The starting design is a 94-residue minibinder that lays its first two helices against a largely helical face of an HPt domain-containing protein from Anaerolinea. All structures and binding effects described here are inferred by computation, not observed.

Target sequence: MINPEPLDKLRKFFGAEGESFVREVVTRYLQGVEGMLTDLERFLQQQDTVQFARVAHTLKGNSASVGAEEVSSLAAELEMMGRNGDLSGAPEKILLLRNAFSIAKNELEQMLRGKAP

Starting design: SKMEEKIEEAAKLVVLFVKLLLDNPENVELFEDVMEKRLEKIFGAGLASKAIRKAKEKVSDPEYREKVEKMDDEELLEEFADFVEEVVEEEEEE

In silico complex, binder last:
């Protein structure tokens, strides 16, 4: 589920500090996703398509950065719904995204519990 | 000198941050927060926050992005060493 390439690239970027940097990025990502999902649900209820698209855009980029590709792909679809001004499919897409995130979260948390060098 | 070593070390981090911004145009909030904490170890929180903010402002200009994308690593280090010196000087008013 998690594509390892984005995080491996970050590890190589920072040499000896690479594992510490990657762990900080993953931790920050995991701490932020629930708030973004709550924001998406709030902006959906308000029919605020501009703010909905903005939050979806952030979630798309953050998810791609940690290799959570399914979460990123679903967030991209939500972003397009917001940009198009039509949120009619958003409730189902948010549920799919929550399921994809649950899987990605488990994999990322297992990564954080692994040995650090 | 110790200050020259700090400027060189900080410039290397800023160059890496700029490269990450260019490589990941979609969103940089995760990278920004972590990179800012790294710069705090060199200069302290105030200068680190200012350096990150100003680097983002410079790279947000499409013409500046194009200029920076043409630079090799040595040119980038010189560019951002000058940048770091300017940030430090702005905080040291007389």
């Amino acid at each position: 589920m998690i594509n390892p390439e984005p995080l491996d690239k970050l590890r190589k970027f920072f040499g000896a500090e690479g594992e510490s940097f990657v762990r900080e990025v993953v931790t920050r990502y995991l701490q932020g996703v629930e708030g973004m999902l709550t924001d998406l649900e709030r902006f959906l209820q308000q029919q605020d398509t501009v703010q909905f698209a903005r939050v979806a855009h952030t979630l798309k980029g953050n998810s791609a950065s940690v290799g959570a590709e399914e979460v990123s792909s679903l967030a991209a679809e939500l972003e397009m719904m917001g940009r198009n001004g039509d949120l009619s499919g958003a409730p189902e897409k948010i549920l799919l995204l929550r399921n994809a995130f649950s899987i990605a979260k488990n994999e990322l948390e297992q990564m954080l519990r692994g040995k650090a060098p | 000198s110790k200050m020259e070593e700090k400027i060189e070390e900080a410039a290397k981090l800023v160059v890496l941050f700029v490269k990450l911004l260019l490589d990941n145009p979609e969103n940089v909030e995760l990278f920004e927060d972590v990179m800012e904490k790294r710069l705090e170890k060199i200069f302290g929180a105030g200068l680190a926050s200012k350096a990150i903010r100003k680097a983002k402002e410079k790279v947000s200009d499409p013409e500046y992005r194009e200029k920076v994308e043409k630079m090799d690593d040595e040119e980038l280090l010189e560019e951002f060493a000058d940048f770091v010196e300017e940030v430090v000087e702005e905080e040291e008013e007389e």

On the binder's first helix, Leu16 and Leu20 rest against target Phe13 and Phe14, Lys19 lies along Phe13, and Asp23 forms a salt bridge with target Lys9. In the following loop, Glu26 pairs with target Lys60. On the second helix, Leu30, Phe31, Val34 and Met35 cover a mostly nonpolar surface that includes target Leu10, Phe14, Phe21, Val25 and Tyr29. At its edge, binder Asp33 pairs with target Arg28, and binder Arg38 with target Glu17 and Glu24. Each round mutates the reference, meaning the best binder so far, and is judged against it.

In round 1, the F31P/M35G/R38Q/V59M variant is predicted to bind the target much worse. No reliable complex emerges, so only the original contacts can be read. Binder Phe31 sits against target Leu10, Val25 and Ser65, Met35 against Phe14, and Arg38 beside Glu17, Ser20, Phe21 and Glu24, while Val59 has no stable contact. Glycine at 35 removes a packing side chain and may weaken the helix, but no single mutation can be blamed.

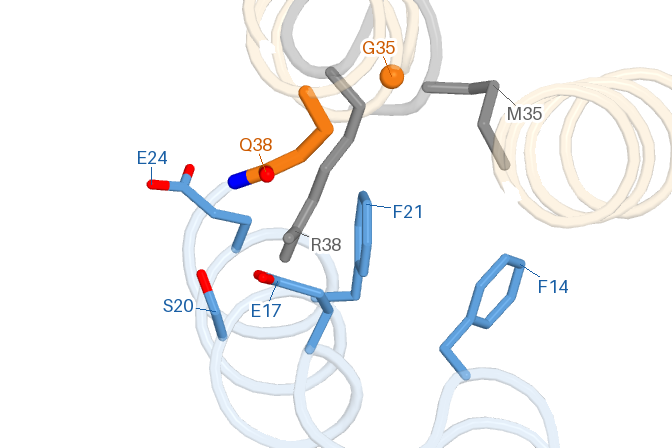
R38Q and M35G near target Phe14, Glu17, Phe21 and Glu24, with old side chains in gray, new ones in orange and target residues in blue. Throughout, dashed lines are the polar contacts of just the one model drawn; the text counts only contacts that most of the models share.

In round 2, with L16G/K41R present, the binder's hold on the target is expected to tighten. Gly16 only grazes target Phe13 and Phe14, where leucine packed. Arg41 forms a salt bridge with target Glu24 that lysine did not sustain, and binder Arg38 settles closer to target Ser20. The new charge pair may outweigh the lost packing, or the smaller residue may let the helices seat better. This variant becomes the reference.

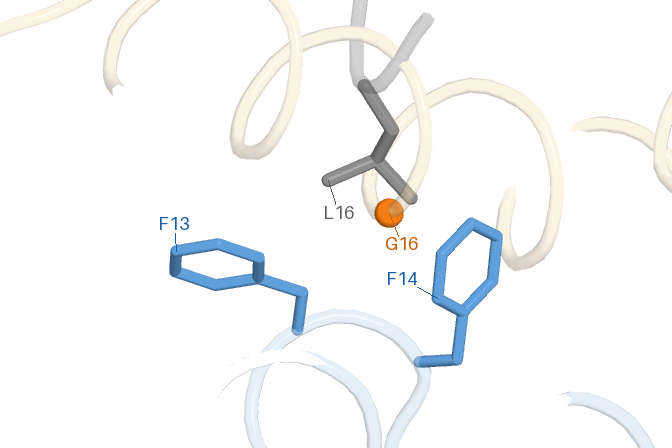
L16G beside target Phe13 and Phe14.

Round 3 models G16I/L20I, which appears to impair binding. Binder Ile16 restores packing on target Phe13 and Phe14, and Ile20 meets Leu10 and Phe13 as the reference's leucine does. Elsewhere, binder Glu29 gains a hydrogen bond to target Thr58, but Arg38 loses its salt bridge with target Glu17 and its packing on Ser20. The branched side chains may shift the binder slightly, at a cost to the second helix.

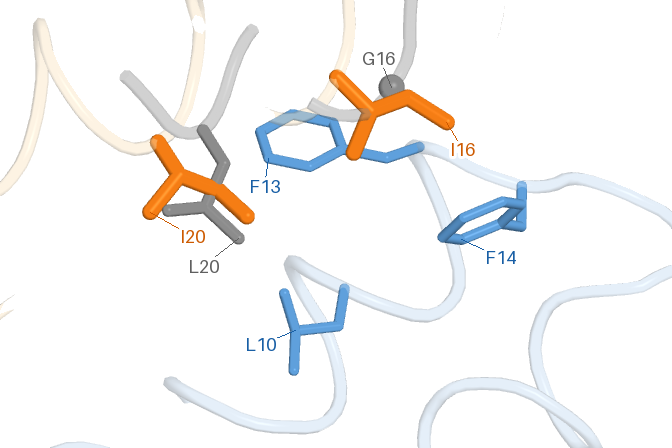
L20I and G16I against target Leu10, Phe13 and Phe14.

In round 4, L20F/L30A is expected to lower affinity sharply, and the model finds no dependable placement for the binder. Phenylalanine adds bulk where binder Leu20 meets target Leu10 and Phe13. Alanine is too short to fill the space that binder Leu30 occupies among target Val25, Arg28, Tyr29 and Asn62, a plausible source of the loss.

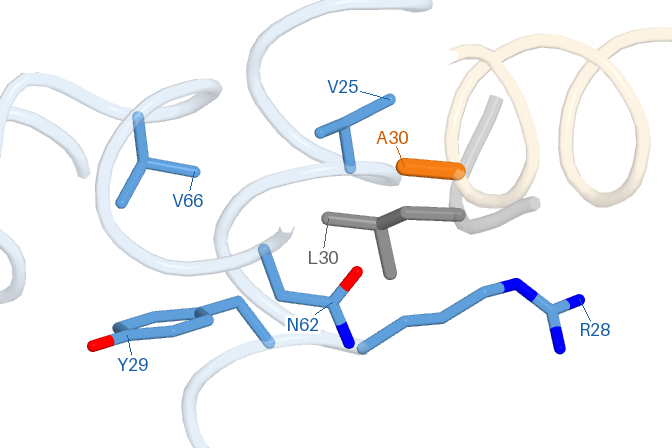
L30A near target Val25, Arg28, Tyr29 and Asn62, with the variant laid onto the earlier design's pose.

In round 5, the G16L/F17S/V34E/R41K variant's predicted affinity decreases. Binder Leu16 packs against target Phe14 and Phe21, while Ser17 gives up a faint contact with Phe14. Binder Glu34 loses valine's contact with target Val25 and brings a negative charge close to target Glu24, just as Lys41 drops the salt bridge to it. An attraction thus gives way to a likely repulsion. The binder also loses its hold on target Lys9 through Asp23, along with the packing of Lys19 and Met35.

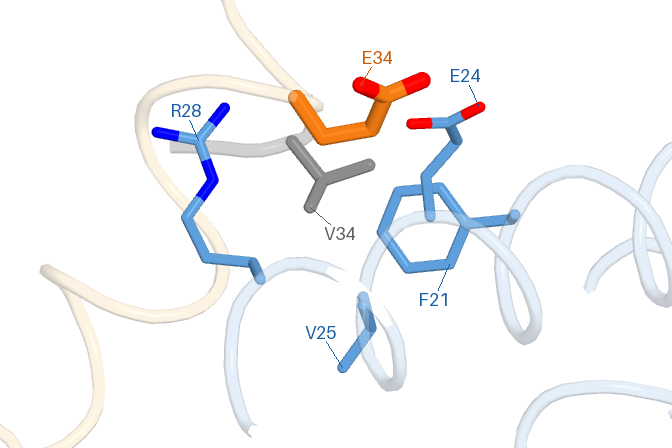
V34E among target Phe21, Glu24, Val25 and Arg28.

In round 6, the K19I/F31S/V34S/R38T mutant looks like a large step backward in the predictions, with no credible bound arrangement. Small polar serines replace binder Phe31 and Val34, which cover target Leu10, Phe21 and Val25. Threonine lacks the reach and charge of Arg38, and isoleucine alters the side chain lying on target Phe13. The loss of nonpolar cover is a likely contributor.

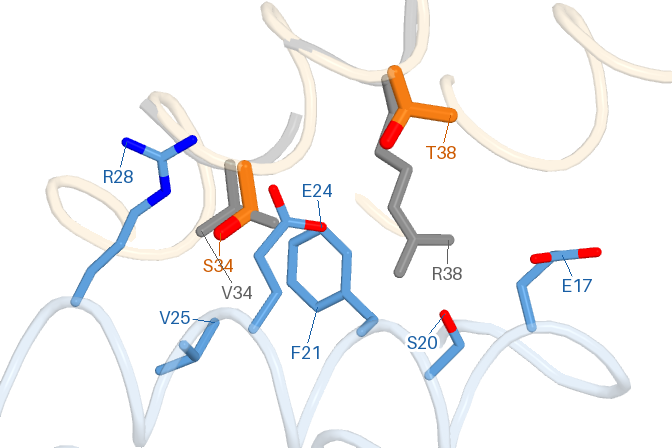
V34S and R38T near target Glu17, Phe21, Glu24 and Val25, with the variant laid onto the earlier design's pose.

In round 7, the K19E/L20D variant probably binds far worse, according to the model. Binder Glu19 scarcely reaches target Phe13, Asp20 abandons leucine's contacts with Leu10 and Phe13, and binder Phe31 slips off target Ser65. Carboxylates are costly to remove from water and seem poorly suited to this hydrophobic patch.

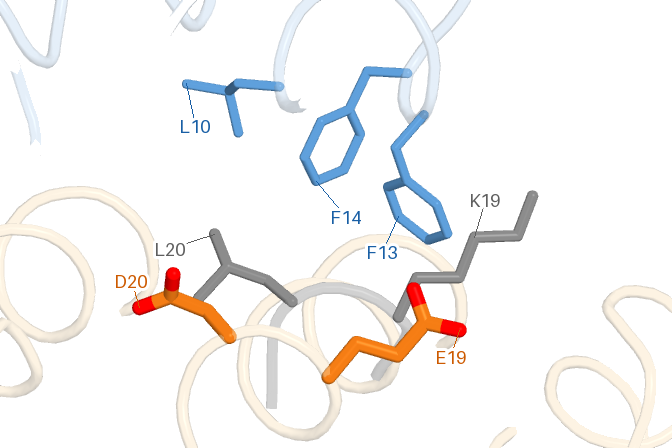
L20D and K19E near target Leu10, Phe13 and Phe14.

In round 8, G16V/F17Y/F31Y/R38E is predicted to loosen the binder's hold. Binder Val16 packs on target Phe13 and Phe14, while Tyr17 makes no lasting contact. Tyr31 keeps phenylalanine's packing and adds a hydrogen bond to the backbone of target Ser65. Binder Glu38, however, loses arginine's bonds to target Glu17, Ser20 and Glu24. Reversing the charge beside an acidic patch may cost more than the new contacts return.

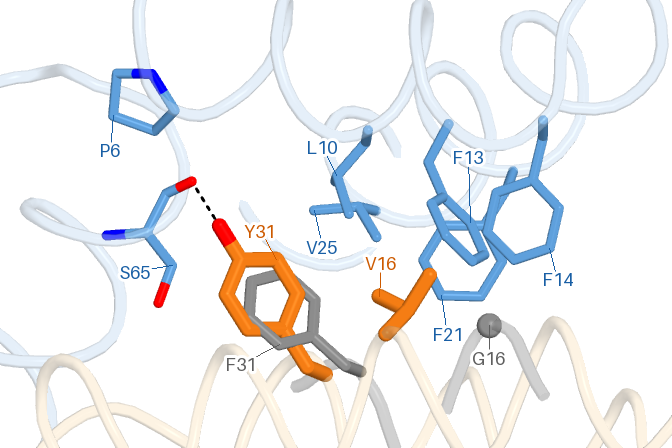
F31Y and G16V near target Leu10, Phe13, Phe14 and Ser65.

Round 9 models L20M/L30V/R38A/R41Y, which appears to impair binding severely and yields no trustworthy complex. Methionine keeps binder position 20 nonpolar, but valine shortens the side chain that reaches target Val25 and Tyr29. Both binder arginines that pair with target Glu24 also disappear. Packing and polar contacts are altered together, so their shares cannot be separated.

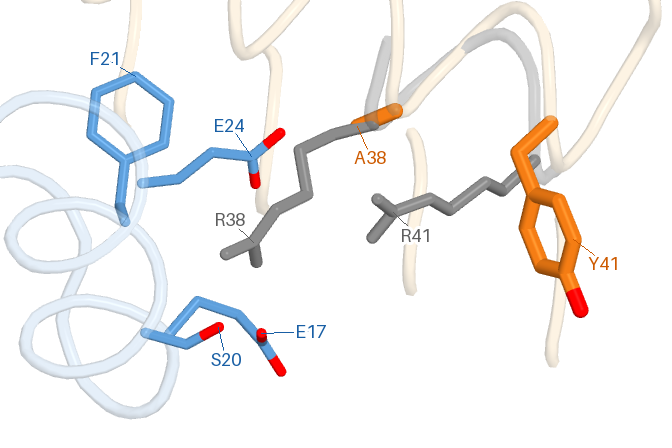
R38A and R41Y near target Glu17, Ser20, Phe21 and Glu24, with the variant laid onto the earlier design's pose.

In round 10, L20F/E29N is expected to leave affinity about intact, and the reference stays. Binder Phe20 keeps contact with target Phe13 but not Leu10, and Asn29 gives up only a marginal contact with target Thr58. Since phenylalanine is tolerated here, L30A becomes the likelier cause of the loss in round 4.

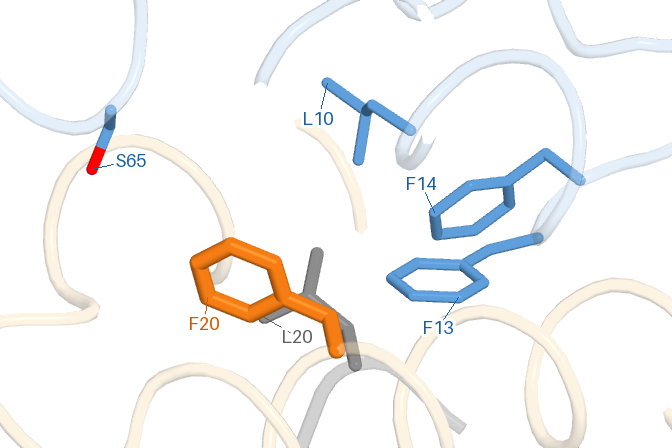
L20F near target Leu10, Phe13 and Phe14.

In round 11, the F31P/R38H variant's computed affinity increases greatly. Binder Pro31 keeps contact with target Leu10 and Ser65 and trades Val25 for Phe21. Proline is often tolerated near the start of a helix, and its compact ring may allow closer seating. His38 replaces arginine's wider network with packing and a hydrogen bond to target Glu24, and binder Met35 leaves target Phe14. The contacts do not explain the size of the gain or apportion it, but F31P, also present in round 1, is evidently not harmful in every setting. This variant becomes the reference.

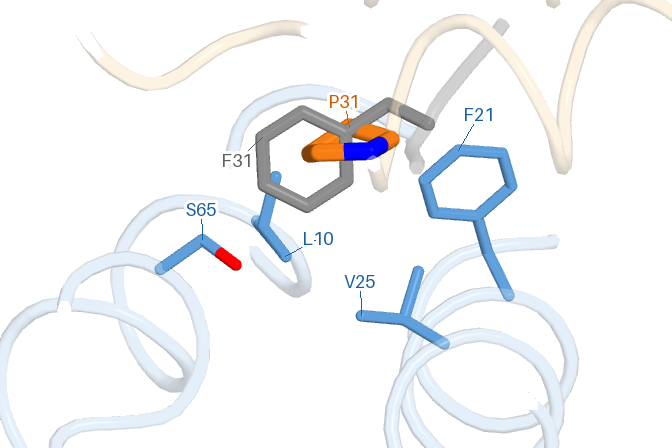
F31P among target Leu10, Phe21, Val25 and Ser65.

In round 12, the L13W/G16I/D33E/M35A mutant looks like a major setback in the model. Binder Trp13 meets target Phe21 where leucine met Phe14, and Ile16 also lands on Phe21. Ala35 hardly reaches that ring, on which the reference's methionine now rests, and Glu33 loses aspartate's contact with target Arg28. Although Pro31 gains target Val25, bulk on the first helix may crowd a site better served by the second.

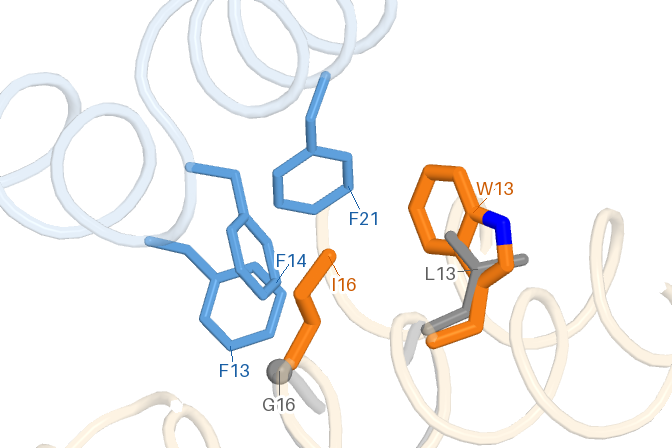
G16I and L13W near target Phe13, Phe14 and Phe21.

In round 13, the F17I/D33L variant is predicted to bind worse. Binder Ile17 brushes target Phe14 as lightly as phenylalanine does, while Leu33 loses contact with target Arg28. An acidic residue is the more natural partner for that arginine, although the change at 17 could also disturb the binder's own packing.

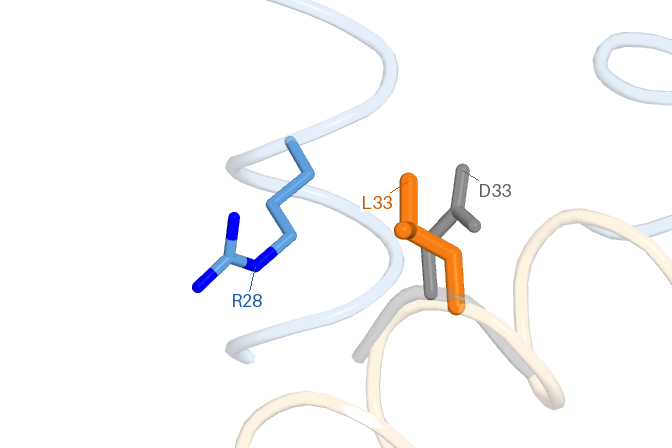
D33L near target Arg28.

In round 14, with L13A/L20A/N27R/L30I present, the binder's hold is expected to loosen drastically, and no convincing complex forms. The alanines strip away side chains that cover target Phe14, Leu10 and Phe13. Arginine is much larger than binder Asn27, which lies against target Gly61 and Ala64, and isoleucine reshapes the contact with target Val25 and Tyr29. Lost packing and crowding could both contribute.

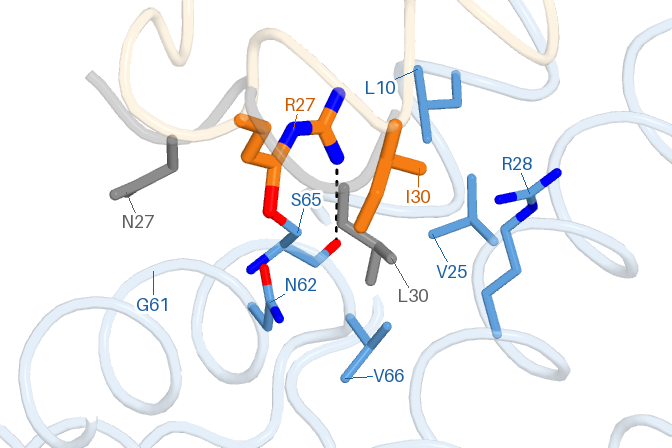
L30I and N27R near target Val25, Arg28, Gly61, Asn62 and Ser65.

Round 15 models E29Y/V34I, which appears to weaken binding. Binder Tyr29 packs on target His57 and Gly61 and hydrogen-bonds to His57, where glutamate only skims Thr58 and Asn62. Binder Ile34 keeps valine's partners, target Phe21, Glu24, Val25 and Arg28. Further contacts appear from binder Leu20 and Asn27, so the decline is not explained by lost contacts. The larger side chains may simply fit less comfortably.

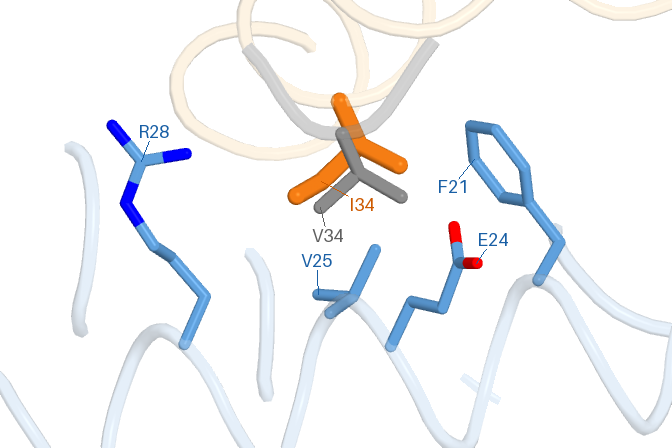
V34I against target Phe21, Glu24, Val25 and Arg28.

In round 16, K19R/L20K is expected to leave affinity essentially unchanged and is not carried forward. Binder Arg19 stays on target Phe13 and adds a hydrogen bond to its backbone. Lys20 packs on target Leu10 and Phe13 much as leucine does. Unlike the aspartate of round 7, lysine can presumably offer a long hydrocarbon stem while keeping its charge in water.

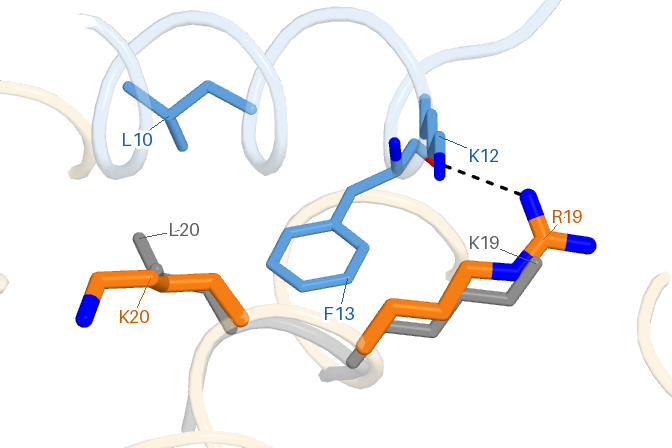
L20K and K19R beside target Leu10, Lys12 and Phe13.

In round 17, the L20N/E29Y variant's modeled affinity decreases steeply. Binder Asn20 no longer holds target Leu10 or Phe13, Tyr29 rests on target Gly61, and the whole binder shifts. Its Lys19 leaves target Phe13 and its Asp23 leaves target Lys9. New contacts, including a salt bridge from binder Lys37 to target Glu24, do not compensate. A short polar residue at 20 seems unable to anchor the first helix, although E29Y also appeared in the weaker variant of round 15.

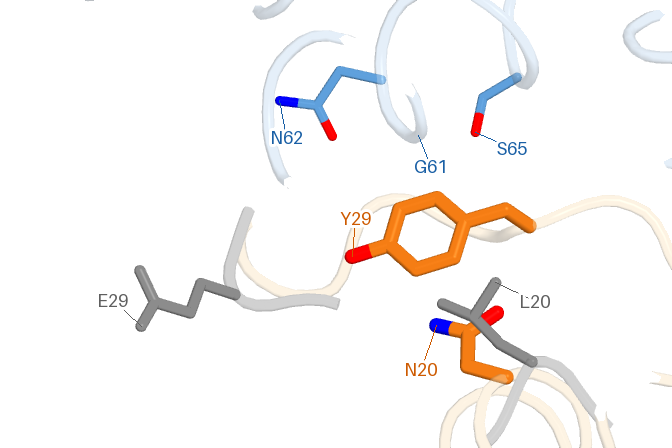
E29Y and L20N with target Gly61, Asn62 and Ser65, the old binder laid onto the new pose.

In round 18, the K12N/M35L/K37R/H38Q mutant looks like an improvement in predicted binding. Binder Asn12 lightly touches target Phe14, Ala16 and Glu17, where lysine had no stable contact. Leu35 keeps the packing on target Phe21, and Gln38 keeps the hydrogen bond to target Glu24. Arg37 lies more fully against target Arg28 despite their like charges. Binder Leu13 gains contact with target Glu17, and Asn27 a backbone hydrogen bond to target Ser65, though binder Glu9 is now unfavorably close to Glu17. The gain may reflect several small adjustments, and this variant becomes the reference.

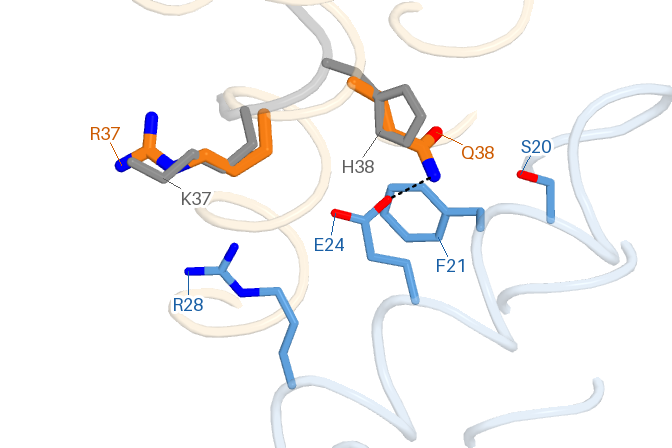
H38Q and K37R near target Ser20, Phe21, Glu24 and Arg28.

In round 19, the E9R/N24D variant is predicted to bind better. Binder Arg9 keeps glutamate's packing against target Glu17 and turns the like-charge encounter into a salt bridge. Binder position 24 has no stable target contact as either asparagine or aspartate, and Asn27 loses its packing on target Gly61. The charge reversal is the likelier source of the gain, although it is not tested alone. This variant becomes the reference.

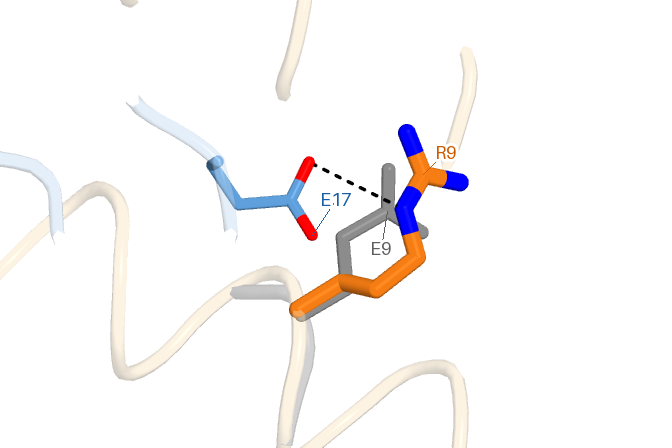
E9R beside target Glu17.

The round 19 variant is the best design overall. It carries E9R/K12N/L16G/N24D/F31P/M35L/K37R/R38Q/K41R, has a confidently modeled interface, and is predicted to bind far better than the starting design.

Final design: SKMEEKIERAANLVVGFVKLLLDDPENVELPEDVLERQLERIFGAGLASKAIRKAKEKVSDPEYREKVEKMDDEELLEEFADFVEEVVEEEEEE

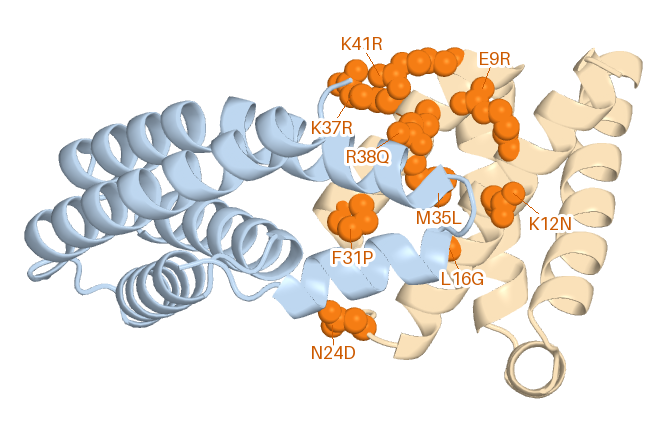
The whole final complex, with the target in pale blue, the binder in pale orange and the side chains that differ from the start as orange spheres.

For this target, the predictions favor a closely fitted nonpolar center. On the binder's second helix, Leu30 covers target Val25 and Tyr29, Pro31 meets Leu10 and Phe21, and Val34 and Leu35 complete the cover of Phe21. On the first helix, Leu13 meets target Phe14, while positions 19 and 20 need enough hydrocarbon length to lie on target Phe13. Leucine serves at 20, with phenylalanine and lysine also tolerated. Glycine is favored at 16, as every variant that restores bulk there fares worse.

Around that center, the predictions favor complementary polar groups. Binder Arg9 pairs with target Glu17, Arg41 with Glu24, Asp23 with Lys9 and Asp33 with Arg28. Position 38 can be neutral, with glutamine or histidine hydrogen-bonding to target Glu24, and Asn27 bonds to target Ser65 through the backbone.

The models argue against acidic residues facing target Glu17 or Glu24, short polar residues at binder position 20, replacement of Leu30, and very small residues at 35. They also give no support to enlarging 29 or 34 merely to add contacts. Because every round combines mutations, these preferences are inferred from patterns across variants.